# Tuning a minibinder against a cyclophilin-like domain

The surface covered by the binder was a patch of strands and adjoining loops on a cyclophilin-like domain-containing protein from Bacillota. It mixed exposed aromatic rings with polar and charged side chains.

Target sequence: MKYYINDTLVPVIWEDNASTRSLMEDVSEGDMVISMSRYGGNEQVGSLRKQYRSNDKQMTTHNGDIVLYNSNNLVVFYGSNSWAYTKLGKIDLPEQEVTDLLSNEDVIITIKK

Starting binder, 82 residues: GPYDKLSKKDEKAVKKFIKKVENGEPLDFIDDGVALYKLEELYKDDPEAVIETVGLDTLIAAFSAFPRMPNHKKIVKELKKQ

Computed backbone of the complex, before any changes:
């Protein structure tokens, strides 16, 4: 799966779980476009159009982590949080580049096949 | 204030969600999901300020609206100890 922050393609190391497999199945049928908004200086969050299979577990997130919250919230981090999430993947870029992409405005995430 | 971690736009959206809860309006898991998430994060970050601003009964109602969500059960239990 290709992951875009606005118009920028970023490398992602995807988890292999029921959640990411369900996302990949839907993305094969059409692009997923998510309007995000920032929270707390640490993260971007946006609503997915359906509930995905999830297994939220208490974890501490780090810069670049991509998670599912509550079956339908996509969350991507440029800071840290401790909460129950399902991990989807991690952006494979230096932390400052992730921060520059996510901290300056509310972004649009596009996920493509 | 309790909304300091939100932009003005997002504060308005969360307040609108709180008003839906207060009015007993139908909540939609998908459409209200981001507002609920941000309210949960605000509560986690400053529970006393959020309780004072939003009200205990309204918070319990908001976090009880989706009983299958594991984080809200924990929050509701904590609120009921107040």
């Amino acid at each position: 799966m290709k992951y875009y922050i606005n118009d920028t393609l970023v490398p992602v190391i995807w988890e292999d779980n029921a959640s990411t497999r369900s996302l990949m199945e839907d993305v094969s049928e059409g692009d997923m476009v998510i309007s995000m908004s920032r929270y707390g200086g640490n993260e971007q969050v946006g609503s997915l159009r359906k509930q995905y299979r999830s297994n939220d577990k208490q974890m501490t997130t780090h810069n670049g982590d991509i998670v599912l919250y509550n079956s339908n919230n996509l969350v991507v981090f440029y800071g840290s949080n401790s909460w129950a999430y399902t991990k989807l993947g991690k952006i494979d870029l230096p932390e400052q580049e992730v921060t520059d992409l996510l901290s300056n405005e509310d972004v649009i995430i596009t996920i493509k096949k | 204030g309790p909304y300091d971690k939100l932009s003005k736009k997002d504060e308005k959206a969360v307040k609108k969600f709180i008003k839906k809860v207060e009015n007993g309006e139908p909540l939609d898991f998908i459409d209200d999901g981001v507002a609920l998430y941000k309210l949960e994060e605000l509560y986690k970050d400053d529970p006393e300020a959020v309780i004072e601003t939003v009200g205990l009964d309204t918070l319990i109602a908001a976090f009880s609206a989706f009983p299958r969500m594991p984080n809200h059960k924990k929050i509701v239990k904590e609120l009921k100890k107040q």

The binder's second helix lay across target Y39, E43, V45 and Y69, while its fifth helix and a nearby loop reached target W83 and N70. All structures and effects on binding described here were predicted by computer, and none was measured. Each design was built on and compared with the best one so far, called the template.

## Design 1: N71F

Binder N71, in the fifth helix, rested against target W83. Under N71F, predicted binding to the target was far worse. The variant had no reliable docked position, so its contacts could not be read. A bulky ring may not have fitted where the small amide sat. The starting binder remained the template.

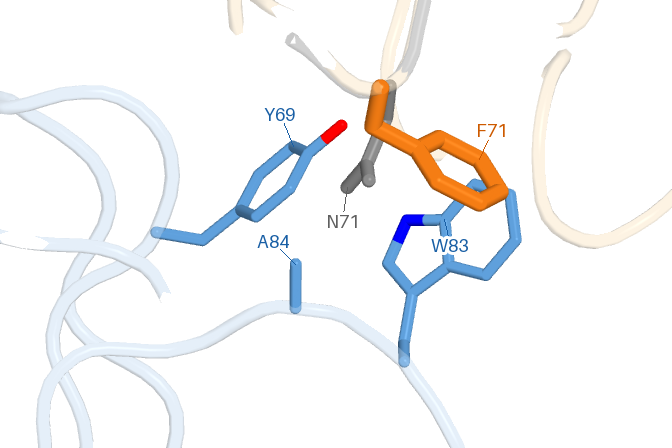
N71F laid onto the template's pose near target Y69, W83 and A84, with the old side chain gray, the new one orange and target residues blue. Throughout, dashed lines are the polar contacts of just the one model drawn; only those that persist from model to model count as bonds in the text.

## Design 2: V34H and K38I

In the binder's second helix, V34 lay against target V45, G46 and S47, and K38 hydrogen-bonded to target S37 and touched Y39. Probably, V34H and K38I left the binder holding the target far less tightly in the prediction. No convincing complex emerged, and the pair was dropped. Histidine may have crowded the strand, or isoleucine may have fitted lysine's place poorly.

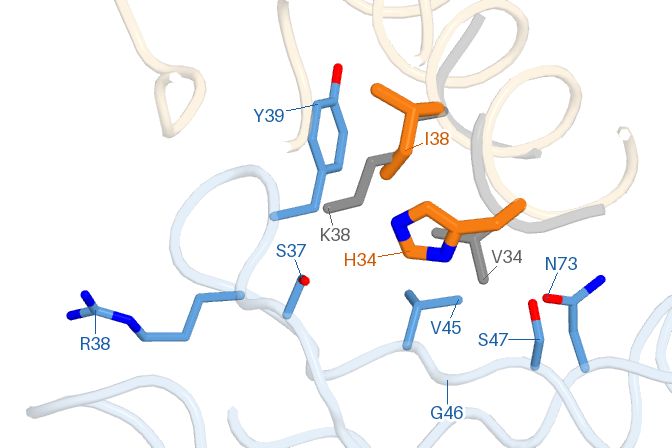
V34H and K38I beside target S37, Y39, V45, G46 and S47.

## Design 3: Y37M

Binder Y37, also in the second helix, hydrogen-bonded to target E43 and Y85 and packed against E43, V45 and Y69. With Y37M, the modelled association seemed to deteriorate sharply. The binder found no dependable pose, and the substitution was discarded. Methionine offers neither a flat ring nor a hydroxyl, so it probably could not reproduce tyrosine's combination of packing and hydrogen bonding.

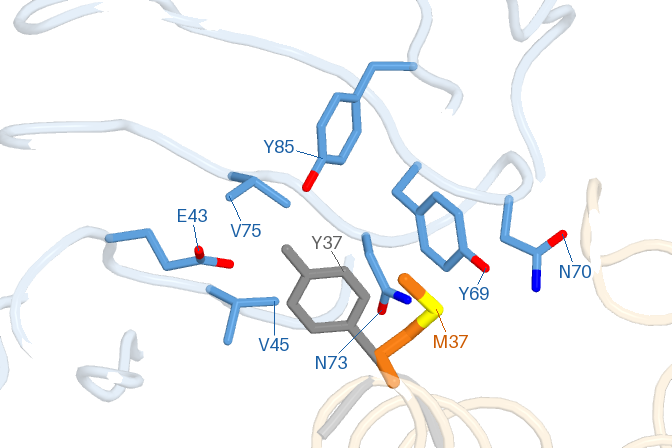
Y37M laid onto the template's pose among target E43, V45, Y69 and Y85.

## Design 4: K16R and L56I

Binder K16, in the first helix, and L56, in the fourth, had no lasting contact with the target. The K16R and L56I variant was assessed next, and its computed binding was far weaker than the template's. Its placement was uncertain, and it was set aside. Interface contacts did not explain this result, although a disturbance of the binder's own fold was possible.

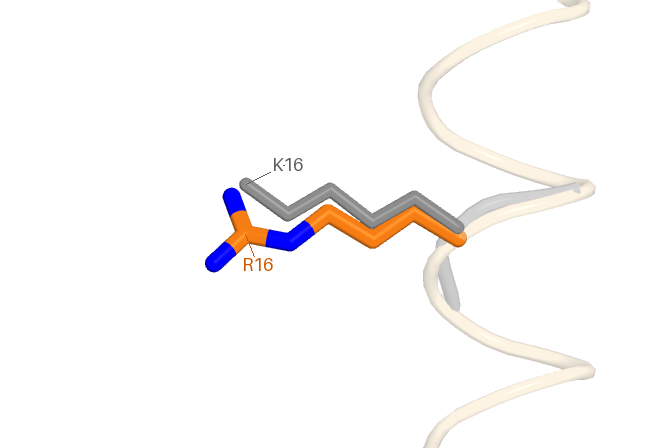
K16R laid onto the template's pose, with no target residue close enough to be drawn.

## Design 5: M69D

Binder M69 sat in a loop and leaned on target N70. Under M69D, predicted binding was better, and this design became the template.

Aspartate kept that contact but brought a negative charge near target D56, which would normally be unfavorable. Elsewhere, binder F29 gained packing on target K50, binder Y37 on target V75, and binder N71 on target A84. The benefit may therefore have come from a better seating of the whole binder.

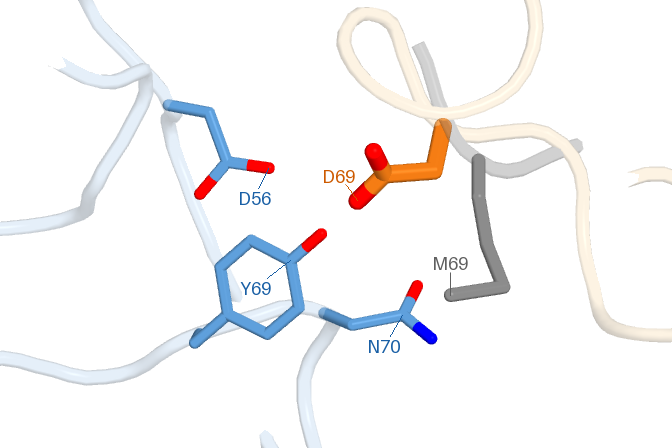
M69D near target D56, Y69 and N70.

## Design 6: V34T and E41R

Binder V34 covered target V45, G46 and S47. Farther along the helix, binder E41 touched target Y39 and hydrogen-bonded to N81 and Y85, but lay close to the like-charged E43. V34T and E41R probably left the binder gripping more tightly, according to the prediction, and both were carried forward.

Threonine, similar in shape to valine, preserved the packing. Arginine gave up the hydrogen bonds to target N81 and Y85, but formed a salt bridge with E43 and lay against Y39, N81 and W83. Turning repulsion into attraction was the likeliest explanation, though neither substitution was tested alone.

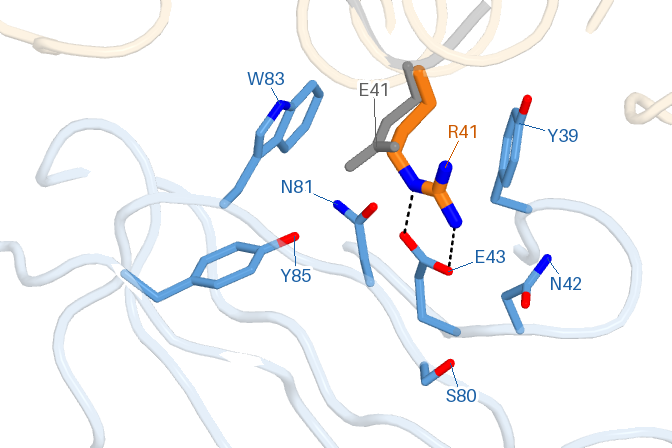
E41R among target Y39, E43, N81, W83 and Y85.

## Design 7: L36N and P70Q

Binder L36, in the second helix, only grazed target N70, and binder P70, in the fifth, only grazed target D56. With L36N and P70Q, the computed association seemed to hold. Asparagine made no lasting contact, while glutamine brushed target D56 and A84. Both positions were probably too peripheral for these changes to matter, and the template stayed as it was.

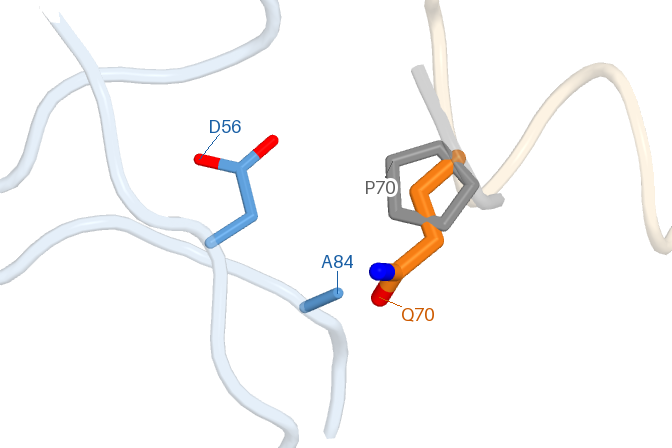
P70Q near target D56 and A84.

## Design 8: I30M and F66V

Binder I30, in the second helix, packed on target R49 and made a backbone hydrogen bond to S47. Binder F66, in a loop, lightly touched target N70. For the I30M and F66V variant, predicted binding was on par with the template's.

Methionine kept the R49 contact without the hydrogen bond, and valine settled against N70. Binder T34 exchanged its packing for a hydrogen bond to target S47. Gains and losses apparently balanced, and neither substitution was kept.

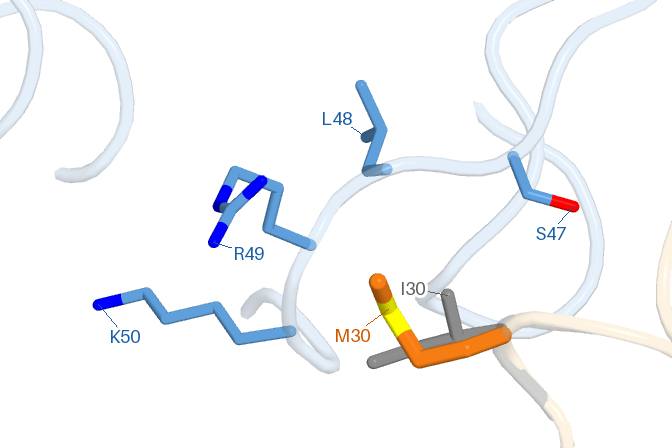
I30M beside target S47, L48, R49 and K50.

## Design 9: Y37F and D69I

Binder Y37 still hydrogen-bonded to target E43 and Y85, with its packing now extending to V75 and W83. Binder D69 hydrogen-bonded to target Y69 and touched N70. Under Y37F and D69I, modelled binding was far worse.

No trustworthy pose was found, and the pair was rejected. Phenylalanine retains the ring but lacks the hydroxyl, which suggested that the ring alone might not suffice. However, isoleucine also removed a polar side chain, so the cause remained ambiguous.

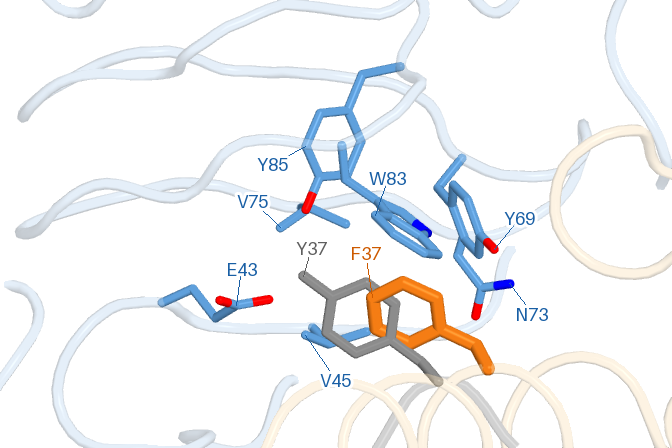
Y37F surrounded by target E43, V45, Y69, V75, W83 and Y85.

## Design 10: L42F and F66L

Binder L42, in the second helix, packed on target Y39, while binder F66 skimmed target N70. L42F and F66L probably left the binder attached less tightly in the model, and the template was retained.

F42 made a backbone hydrogen bond to Y39 but lost the packing, and L66 had no persistent contact. Binder K5 also lost its hold on target Y39 and G40, although binder K9 gained a salt bridge with target D106. The larger ring may have unsettled the cluster around Y39, but its effect was not isolated.

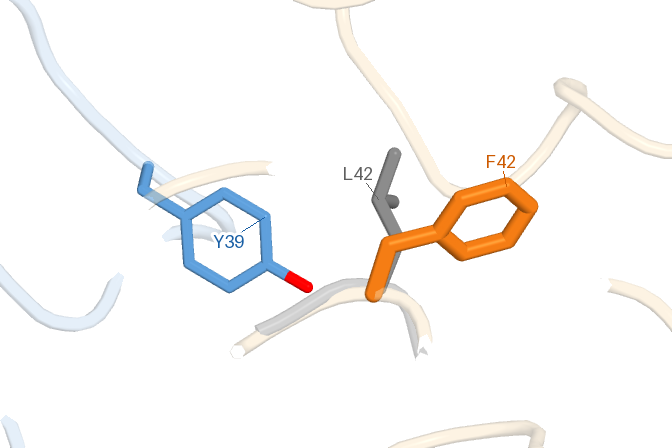
L42F next to target Y39.

## Design 11: K5M and F29W

Binder K5, in a loop near the N-terminus, packed on target Y39 and bonded backbone to backbone with G40. Binder F29, in the second helix, lay against target K50, Q51 and N72, with backbone hydrogen bonds to S47 and N72. With K5M and F29W, the predicted association seemed unchanged, so neither was adopted.

Methionine preserved lysine's contacts, suggesting that the charge was dispensable. Tryptophan kept those with Q51 and N72 but lost those with S47 and K50, and its extra bulk brought no evident benefit.

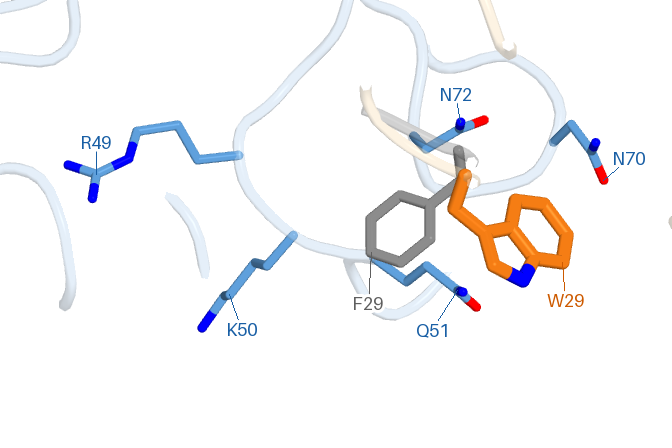
F29W near target K50, Q51 and N72.

## Design 12: K38F and F66W

Binder K38 hydrogen-bonded to target S37, and binder F66 sat just within reach of target N70. The K38F and F66W variant had stronger computed binding than the template and replaced it.

F38 spread over target S37, R38, Y39 and V45, whereas W66 only brushed N70 and N72. Binder D10 picked up a hydrogen bond to target S37, and binder K9 a salt bridge with target D106, while binder T34 lost some packing. A flat ring covering the strands seemed the more plausible source of the gain, though the pairing left this unproven.

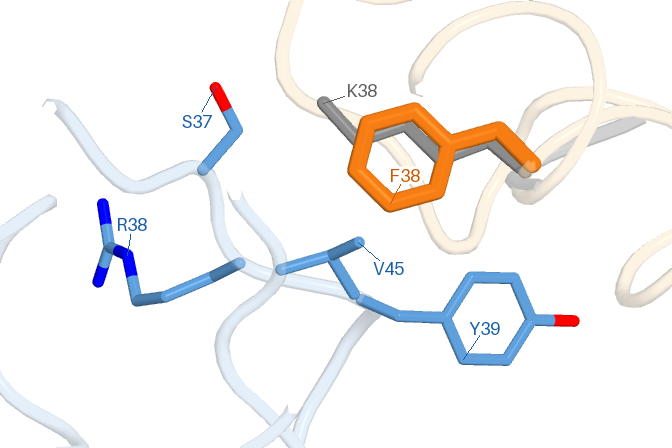
K38F against target S37, R38, Y39 and V45.

## Design 13: F29I

Binder F29 now packed on target Q51 and N72, with a backbone hydrogen bond to N72. Under F29I, predicted binding was essentially unaffected. Isoleucine lost the hydrogen bond but packed on the same residues. Taken with the tryptophan variant, this suggested that hydrophobic side chains of quite different sizes could serve here. The template kept F29.

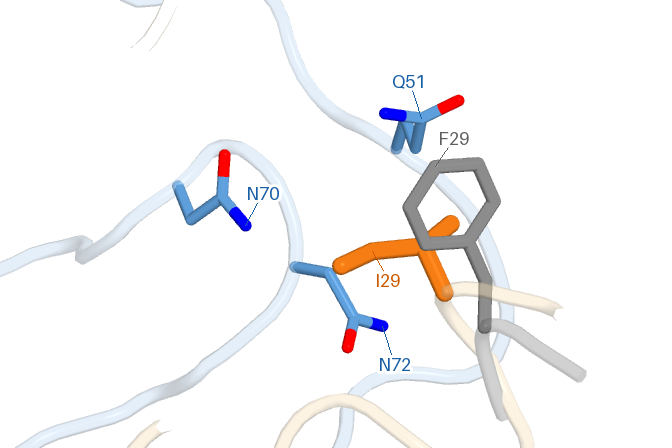
F29I beside target Q51, N70 and N72.

## Design 14: H72L

Binder H72, in the fifth helix, made only glancing contact with target Y69 and N70. H72L probably left the modelled binder holding just as tightly, and it was not carried forward. Leucine touched the same residues just as lightly, while binder T34 traded packing on target V45 for hydrogen bonds to S47. The histidine apparently contributed little that leucine could not.

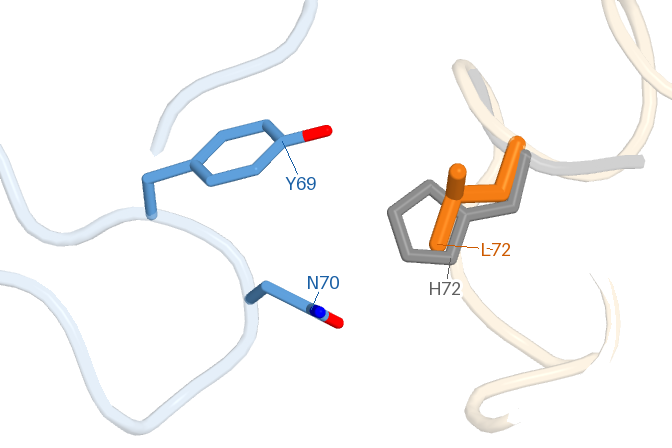
H72L near target Y69 and N70.

## Design 15: Y37I and R41Y

Binder Y37 hydrogen-bonded to target E43 and Y85 amid extensive packing, and binder R41 formed its salt bridge with the same E43. With Y37I and R41Y, the predicted association seemed to deteriorate greatly, and the template stood.

The binder shifted on the target. I37 touched only target N73, while Y41 lay against target Y39, V45 and Y69, partly occupying the old tyrosine's site. Binder F29 and I30 lost backbone hydrogen bonds. Removing both polar partners of E43 probably cost the helix its anchor.

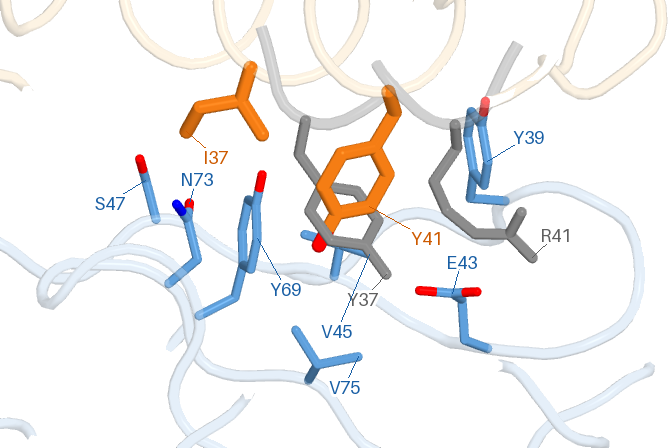
Y37I and R41Y near target Y39, E43, V45, Y69 and N73.

## Design 16: D69Q and H72Q

Binder D69 remained close to the like-charged target D56, and binder H72 grazed target Y69 and N70. For the D69Q and H72Q variant, computed binding was stronger than the template's, and both substitutions were kept.

Q69 hydrogen-bonded to target D56, Y69 and the backbone of A84, and packed on N70. Q72 stayed marginal. Glutamine is neutral, longer than aspartate and able to donate hydrogen bonds, so it plausibly turned a repulsive neighbor into a partner. The contacts pointed to position 69, although D69Q was never tested alone.

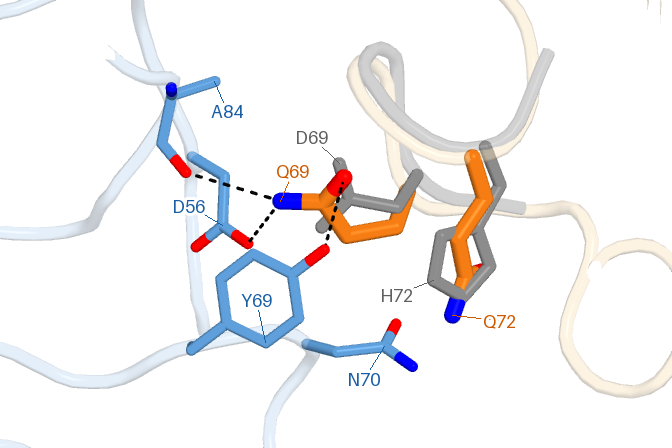
D69Q and H72Q near target D56, Y69, N70 and A84.

## What this target wants from a binder

Design 16 was the best overall, with a confidently modelled interface and far better predicted binding than the starting binder. It carried V34T, K38F, E41R, F66W, M69Q and H72Q.

Final sequence: GPYDKLSKKDEKAVKKFIKKVENGEPLDFIDDGTALYFLERLYKDDPEAVIETVGLDTLIAAFSAWPRQPNQKKIVKELKKQ

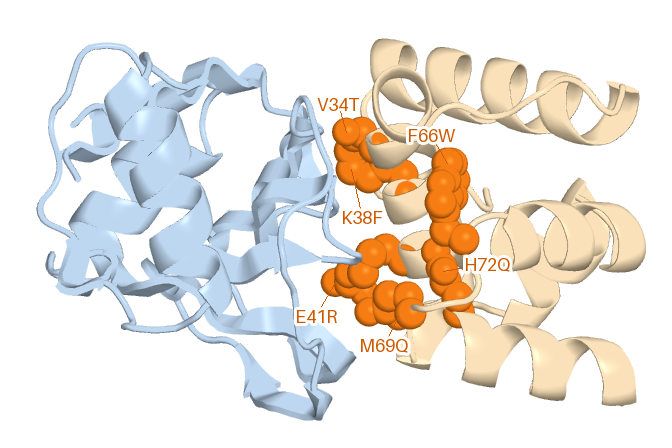
The whole final complex, with the target pale blue, the binder pale orange and side chains that differ from the start as orange spheres.

The predictions favored an interface carried by the binder's second helix. They favored tyrosine at position 37, bonding to target E43 and Y85, with arginine at 41 pairing with E43. Phenylalanine at 38 and leucine at 42 suited the surface around target Y39, and a compact valine or threonine suited position 34. Beyond that helix, they favored a neutral hydrogen-bond donor at 69, facing target D56, and a small asparagine at 71, against target W83. Binder positions 5, 29, 30, 36, 70 and 72 tolerated the alternatives tried.

The predictions argued against replacing binder Y37 or placing a bulky ring at 71. More tentatively, because the evidence came from paired substitutions, they disfavored larger rings at 34 and 42 and acidic side chains beside target E43 or, when glutamine was the alternative, D56. Even conservative substitutions away from the interface were not reliably harmless.